Researcher: The target is a DUF3224 domain-containing protein from Pseudonocardiaceae, possibly a single domain of it: MSTNSYTVTSWDEHVVAGSDTGPHYAHAHATSTYRGVIEGTASVDYLLYYDEATAHGGQRAPGYERVEGSVAGRSGTFVLRHDVAYTANGISDRFTVVPGSATGELAGLEGSGTAASANETVPYTFDYHLPEGGTDSVDPRGGA

The starting binder is a nanobody: EVQLVESGGGLVQAGGSLRLSCVASGIRIAFGVYAWYRQPPGNERDWVATIAAGGTNYADSVKGRFTVSRDNAKNTLYLQMNSLEPEDTATYYCWDIVRRIWGQGTLVTVSS

Here is the predicted structure of the unmutated complex.
């Protein structure tokens, strides 16, 4: 059965403020391919804070990701808000669907998930709800 | 154009030492999470070591023999390999965990 995973397919990053030899932050634009309950392609924009002197380790980086594809067979687009950390154990990410961002058959999508890995392919969890609303236009199979 | 380029591989006798380098361009290694992986002939890539701002981790098979470090001024990641054994024979890769970028690899052959 399909495993919930994604793979980053490109990464472009540049310094926004500060010096690349000291504390600074950067904007990264990346693309990904999703498999599993989410199928499709995505682009994400992160703000990454870098501090070589801190013992705090991986600061959590905010990001927004636009996904184009499907959730459980229902097609549309949606935006995920990410909160990701980078540590010696790899990435650790928490993300949520931005309320009101979903389109098409995904209108009203809510959900959240996690991802963690040091590897090229990143497994994720995604707990979601697709509303039935006051209309019958929404497919009730979204959670199964 | 972010790139990682490994070097320093070669033929070494068992018990010997070798230092691998991974030079980064387009990014600063001071601020990332980097790993060394190795791929023995005919096998999958195996994790060797990871370095981040908060510390380092090592695979059990290399603990006490290998040390990962970085030189921020040279924008270079190092893997110091001591007490080499024939089973350390592999192509060694550096990996940028944040950006998902592999280097091209450098071959280490340990002869008995």
């Amino acid at each position: 059965m399909s495993t919930n995973s994604y793979t980053v397919t490109s990464w472009d990053e540049h310094v926004v403020a500060g010096s690349d030899t000291g504390p600074h932050y950067a904007h990264a634009h990346a693309t990904s391919t999703y498999r599993g309950v989410i199928e499709g392609t995505a682009s994400v924009d992160y703000l990454l804070y870098y501090d070589e002197a801190t013992a705090h380790g991986g600061q959590r980086a905010p990001g927004y990701e636009r996904v184009e594809g499907s959730v459980a067979g229902r097609s549309g687009t949606f935006v995920l808000r990410h909160d990701v950390a980078y540590t010696a154990n790899g990435i650790s990410d928490r993300f949520t669907v931005v309320p009101g961002s979903a389109t098409g058959e995904l209108a009203g999508l809510e959900g959240s998930g996690t991802a963690a890995s040091a590897n090229e392919t990143v497994p994720y969890t995604f707990d979601y709800h697709l509303p039935e609303g006051g209309t019958d236009s929404v497919d009730p199979r979204g959670g199964a | 154009e972010v790139q990682l380029v490994e070097s320093g591989g070669g033929l070494v006798q068992a018990g010997g030492s070798l230092r691998l380098s991974c030079v980064a361009s387009g990014i600063r290694i001071a601020f990332g999470v980097y790993a060394w992986y190795r791929q023995p002939p005919g096998n999958e890539r195996d994790w060797v070591a990871t370095i981040a701002a908060g510390g380092t981790n090592y695979a059990d098979s290399v603990k006490g023999r290998f040390t990962v470090s970085r030189d921020n001024a040279k924008n270079t990641l190092y893997l110091q390999m001591n007490s080499l054994e024939p089973e350390d024979t592999a192509t060694y890769y550096c990996w940028d965990i944040v950006r998902r970028i592999w280097g091209q690899g450098t071959l280490v052959t340990v002869s008995s």

Where is the site?

Modeller: It spans target strands carrying Trp11, Glu13, His24, Tyr50 and Tyr86, and loops around Thr21, Glu52, Ala88 and Asn119. Numbering is sequential along each chain and follows no antibody scheme. Every structure and binding outcome here is computed, and none is measured.

Researcher: Should the variant with binder glycine 55 to serine and arginine 99 to lysine bind worse than the starting design?

Modeller: Yes, it is predicted to bind worse. Position 55, in CDR2, has no lasting contact either way. In CDR3, Lys99 keeps the arginine's packing against target Trp11, salt bridge to Glu13 and hydrogen bond to Tyr50, so the contacts don't explain the loss.

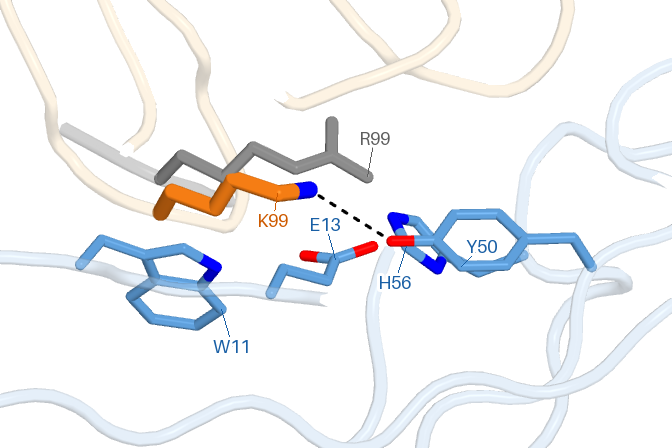
Arginine 99 to lysine beside target Trp11, Glu13 and Tyr50, with the old side chain gray, the new one orange and target residues blue. These views use one predicted model apiece and draw its polar contacts as dashes; the text counts only contacts that most of the models share.

Researcher: Do glycine 54 to tryptophan and asparagine 57 to tryptophan push affinity up or down?

Modeller: Far down, by prediction. In CDR2, Gly54 has no regular partner and Asn57 only grazes target Asn89. The variant cannot be placed reliably, perhaps because two bulky rings crowd this edge of the interface.

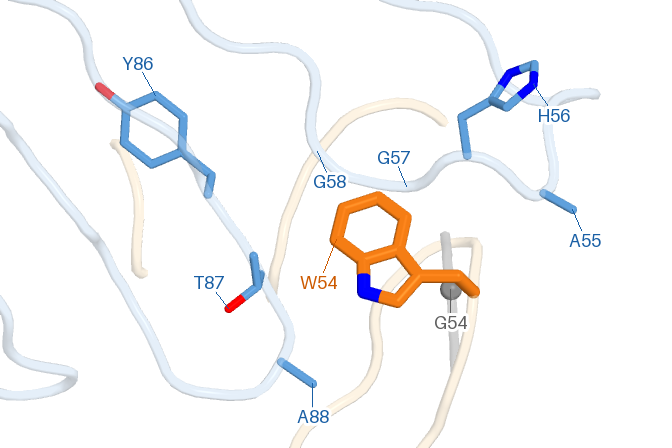
Glycine 54 to tryptophan, overlaid on the earlier pose, near target Ala55, Thr87 and Ala88.

Researcher: Following phenylalanine 31 to arginine and arginine 99 to valine, how does the binder compare with the running best?

Modeller: Its modelled binding is far worse, with no dependable pose. Phe31, in CDR1, normally lies against target Gly22, His24, Tyr50, Asp51 and Glu52. That ring and the Arg99 salt bridge disappear together, so either mutation could be responsible.

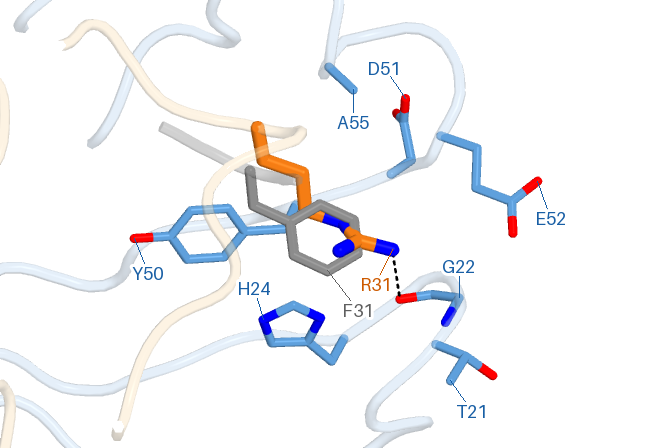
Phenylalanine 31 to arginine near target Gly22, His24 and Tyr50.

Researcher: If built, would a variant with valine 98 to threonine and arginine 99 to glutamine beat the running best?

Modeller: Probably not; it should fall far short, and its placement is uncertain. Threonine puts a hydroxyl where Val98 meets target Tyr86, while neutral glutamine cannot form a salt bridge with Glu13. Both may contribute.

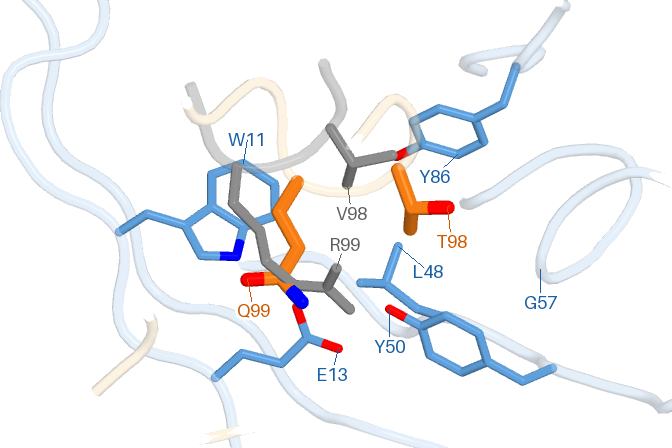
Valine 98 to threonine and arginine 99 to glutamine near target Trp11, Glu13 and Tyr86.

Researcher: Should arginine 99 to glutamate bind worse than the running best?

Modeller: Yes, far worse in the prediction, which finds no convincing pose. This single mutation replaces the positive partner of target Glu13 with a negative one, plausibly turning attraction into repulsion.

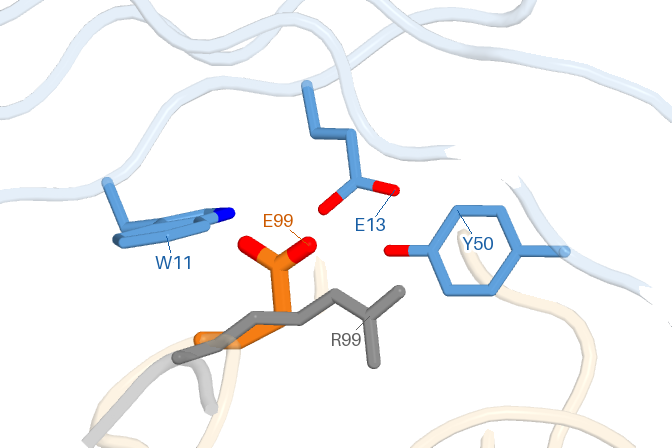
Arginine 99 to glutamate, overlaid on the earlier pose, beside target Trp11, Glu13 and Tyr50.

Researcher: Does isoleucine 97 to leucine move affinity up or down?

Modeller: Up, as computed, making this the running best. In CDR3, Ile97 rests on target Gly90, whereas Leu97 also reaches Tyr86. Moving the branch farther from the backbone seems to improve the fit. Binder Ala30 and Arg99 gain packing against target Glu52 and Glu13 respectively, although binder Trp95 loses its hydrogen bond to the target Ala118 backbone.

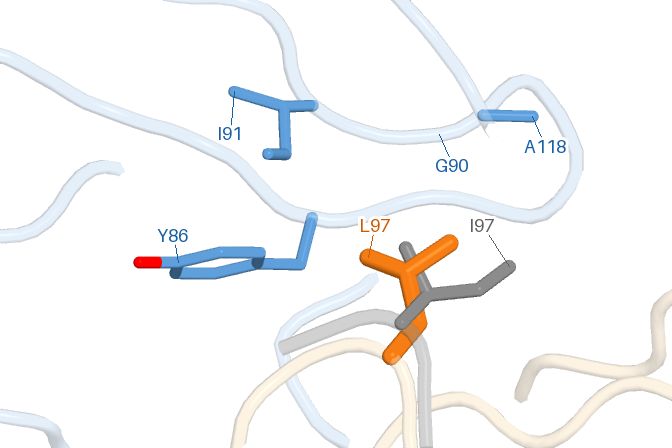
Isoleucine 97 to leucine among target Tyr86, Gly90, Ile91 and Ala118.

Researcher: After phenylalanine 31 to aspartate and glycine 32 to alanine, how does binding compare?

Modeller: It is predicted to be worse. Asp31 hydrogen-bonds to target His24 and touches Tyr50, but covers much less than the ring does, and Ala32 loses glycine's faint contact with Tyr50. The pose shifts, adding contacts through binder Glu1, Ile27 and Arg28 but losing others through Ala30, Val33 and Asn57. Lost aromatic packing is a likely cause, though the alanine may matter too.

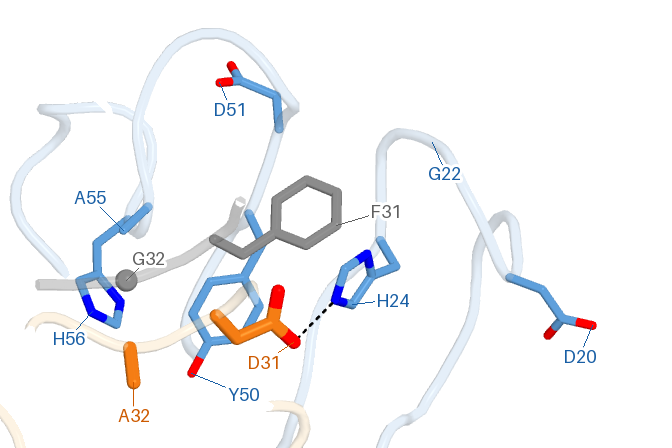
Phenylalanine 31 to aspartate and glycine 32 to alanine near target His24 and Tyr50.

Researcher: Should arginine 99 to phenylalanine bind worse than the running best?

Modeller: Yes, it is expected to be far worse, and no trustworthy pose emerges. Arginine lies against target Trp11 and Tyr50 while pairing with Glu13. A ring might suit the aromatic neighbours, but it offers the acid no counter-charge.

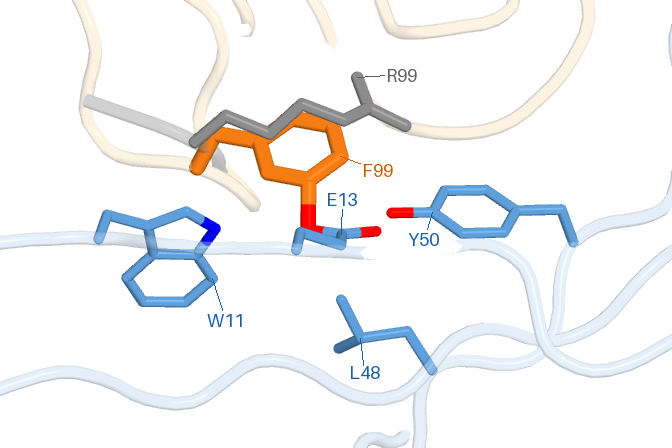
Arginine 99 to phenylalanine beside target Trp11, Glu13 and Tyr50.

Researcher: Which way does alanine 53 to serine push affinity?

Modeller: Neither way, the prediction suggests, so the running best stays. This CDR2 residue trades contact with target Ala55 for Glu52, which also gains a hydrogen bond from binder Asn72. The exchange appears roughly even.

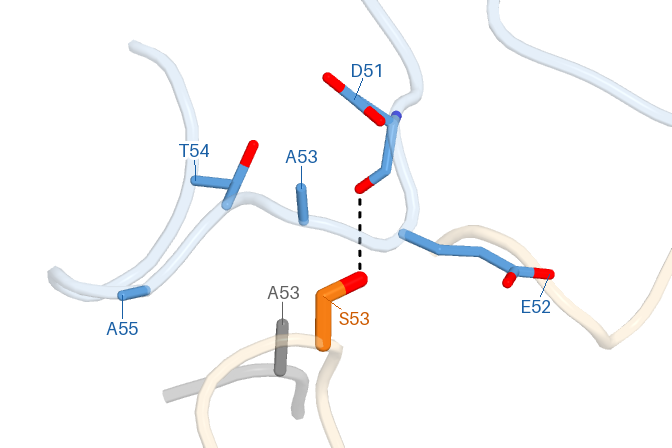
Binder alanine 53 to serine beside target Glu52 and Ala55.

Researcher: With alanine 30 to lysine and glycine 54 to glutamate, how does the binder compare?

Modeller: It is predicted to bind better, and both mutations carry forward. In CDR1, Ala30's packing against target Glu52 gives way to a hydrogen bond from Lys30 to the target Thr21 backbone. Glu54, where glycine has no stable contact, lies against target Thr87 and hydrogen-bonds to the Ala88 backbone. Long polar side chains seem to suit these loops, but neither can take sole credit.

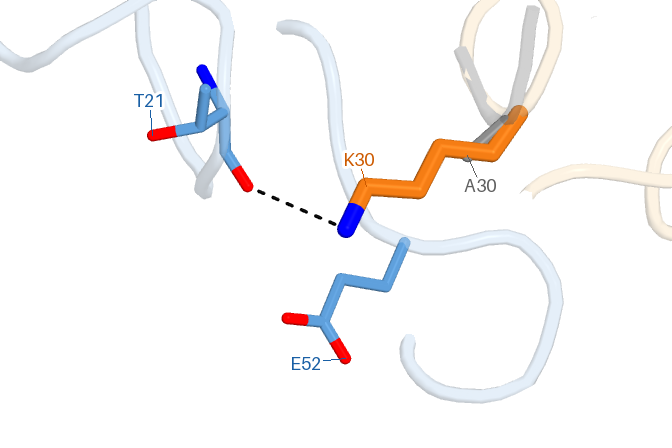
Alanine 30 to lysine near target Thr21 and Glu52.

Researcher: Would arginine 28 to tyrosine with phenylalanine 31 to tyrosine beat the running best?

Modeller: Probably not; its modelled binding is weaker. In CDR1, Tyr28 only brushes target Asp20, where arginine packs. Tyr31 hydrogen-bonds to the target Gly22 backbone but gives up Thr21 and Glu52. Binder Arg99 also loses packing against target Glu13, and binder Arg100 a hydrogen bond to the target Glu120 backbone. The new bond apparently doesn't cover these losses.

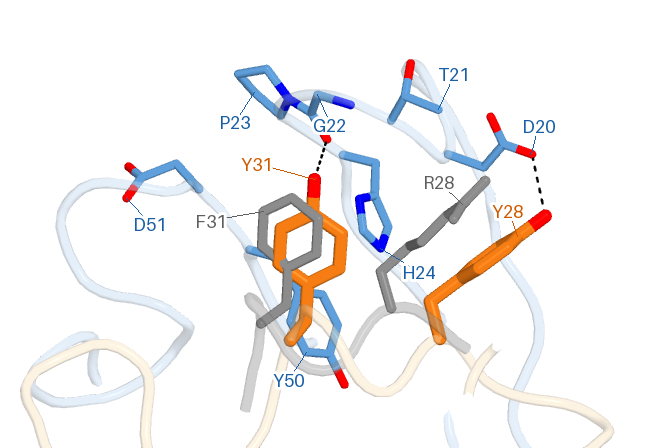
Arginine 28 to tyrosine and phenylalanine 31 to tyrosine near target Asp20, Gly22 and His24.

Researcher: Do valine 98 to isoleucine and arginine 100 to histidine give a variant that would outdo the running best?

Modeller: Most likely, yes; predicted binding improves, and both are kept. Ile98 retains valine's partners, target Trp11 and Tyr86, and its extra carbon may fill the space more snugly. His100, also in CDR3, keeps target Val8 and adds Trp11, giving up arginine's hydrogen bonds to the Asn119 and Glu120 backbone. Binder Arg28 loses its packing against target Asp20. Better packing around Trp11 may outweigh all that, though the two mutations aren't separated.

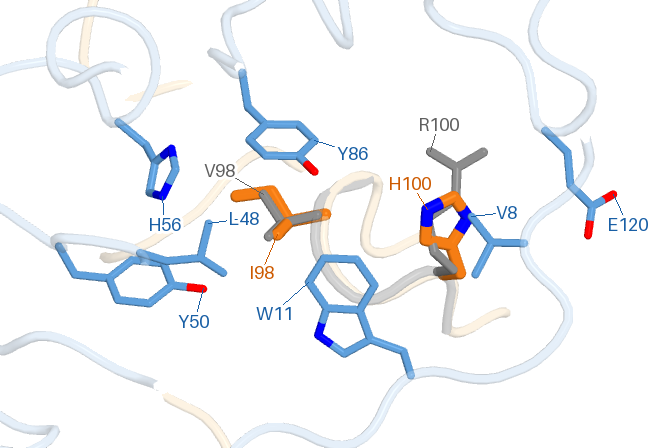
Valine 98 to isoleucine and arginine 100 to histidine near target Val8, Trp11 and Tyr86.

Researcher: Should phenylalanine 31 to valine with leucine 97 to phenylalanine bind worse?

Modeller: Yes, far worse as modelled. Val31 reaches only target Ala55, abandoning the ring's whole patch. Phe97 keeps target Gly90 and Ala118 but exchanges Tyr86 for Ile91. One side chain may be too small, the other too large, or both.

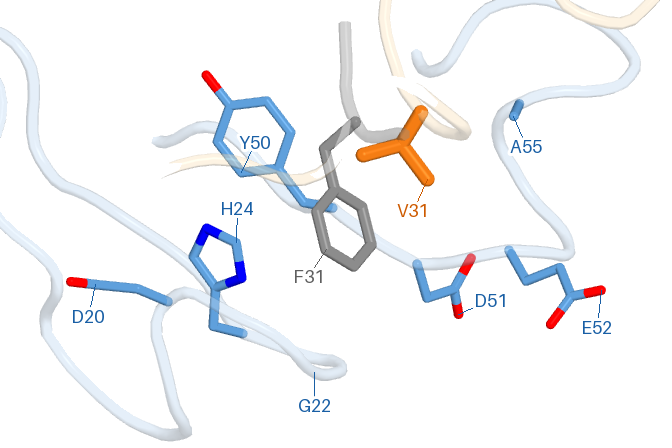
Phenylalanine 31 to valine near target His24, Tyr50 and Ala55.

Researcher: Do arginine 28 to leucine and alanine 53 to glycine raise or lower affinity?

Modeller: Neither, by prediction, so they aren't carried forward. Leu28 settles against target Thr21, which arginine only skims, while Gly53 loses most of alanine's contact with target Ala55. The effects may cancel, or both may be small.

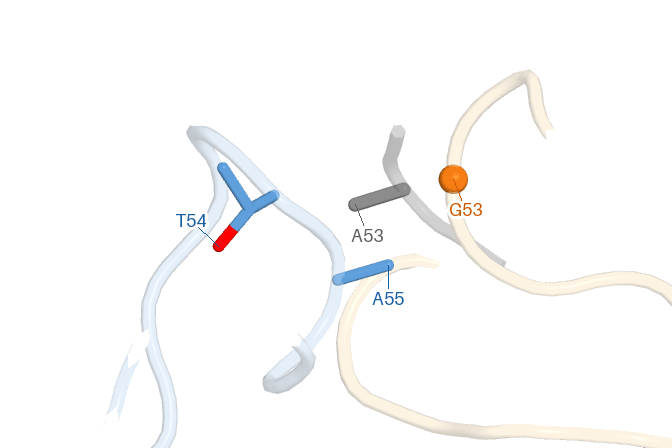
Binder alanine 53 to glycine beside target Thr54 and Ala55.

Researcher: Following glutamate 54 to tyrosine and leucine 97 to phenylalanine, how does binding compare?

Modeller: It is computed to be far worse. Tyr54 leaves target Thr87 and Ala88 for target Ala53, Thr54 and His56. Phe97 loses leucine's contacts and merely grazes target Ile91. Binder Ala52 also parts from target Thr87 and Ala88, and binder Arg99 loses packing against target Glu13. Either ring might be prying the interface open.

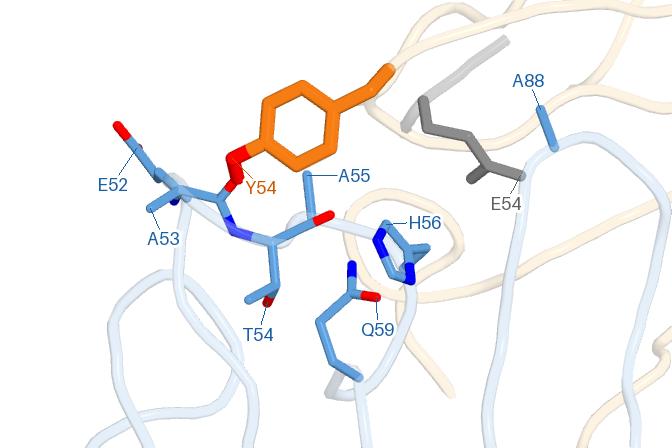
Binder glutamate 54 to tyrosine near target Ala53, Thr54, His56 and Ala88.

Researcher: Which design is best overall?

Modeller: The one carrying Lys30, Glu54, Leu97, Ile98 and His100: EVQLVESGGGLVQAGGSLRLSCVASGIRIKFGVYAWYRQPPGNERDWVATIAAEGTNYADSVKGRFTVSRDNAKNTLYLQMNSLEPEDTATYYCWDLIRHIWGQGTLVTVSS

It is predicted to bind far better than the start, with moderate confidence in its interface.

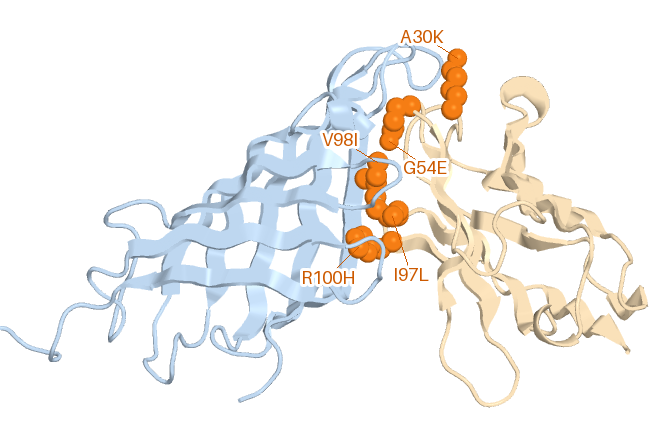
The final complex, with the target pale blue, the binder pale orange and side chains that differ from the start as orange spheres.

Researcher: What does this target want from a binder?

Modeller: The predictions favor arginine at binder position 99, pairing with target Glu13 beside Trp11 and Tyr50, and phenylalanine at 31, covering the target patch around His24 and Tyr50. Every variant replacing either fares worse, although position 31 never changes alone.

They also favor leucine at 97 against target Tyr86, and the binder pair Ile98 and His100 against target Trp11. Long polar side chains at 30 and 54 together reach target loop backbones, with Lys30 also forming a salt bridge to target Glu52 in the final model. Framework Tyr37, Trp95 and Trp102 hold the target loop around Asn119, while binder position 53 tolerates the small residues tried.

The predictions argue against removing the positive charge at 99 or giving up the ring's broad packing at 31. Bulky aromatics at 54, 57 and 97 also look best avoided, though that evidence comes only from paired mutations.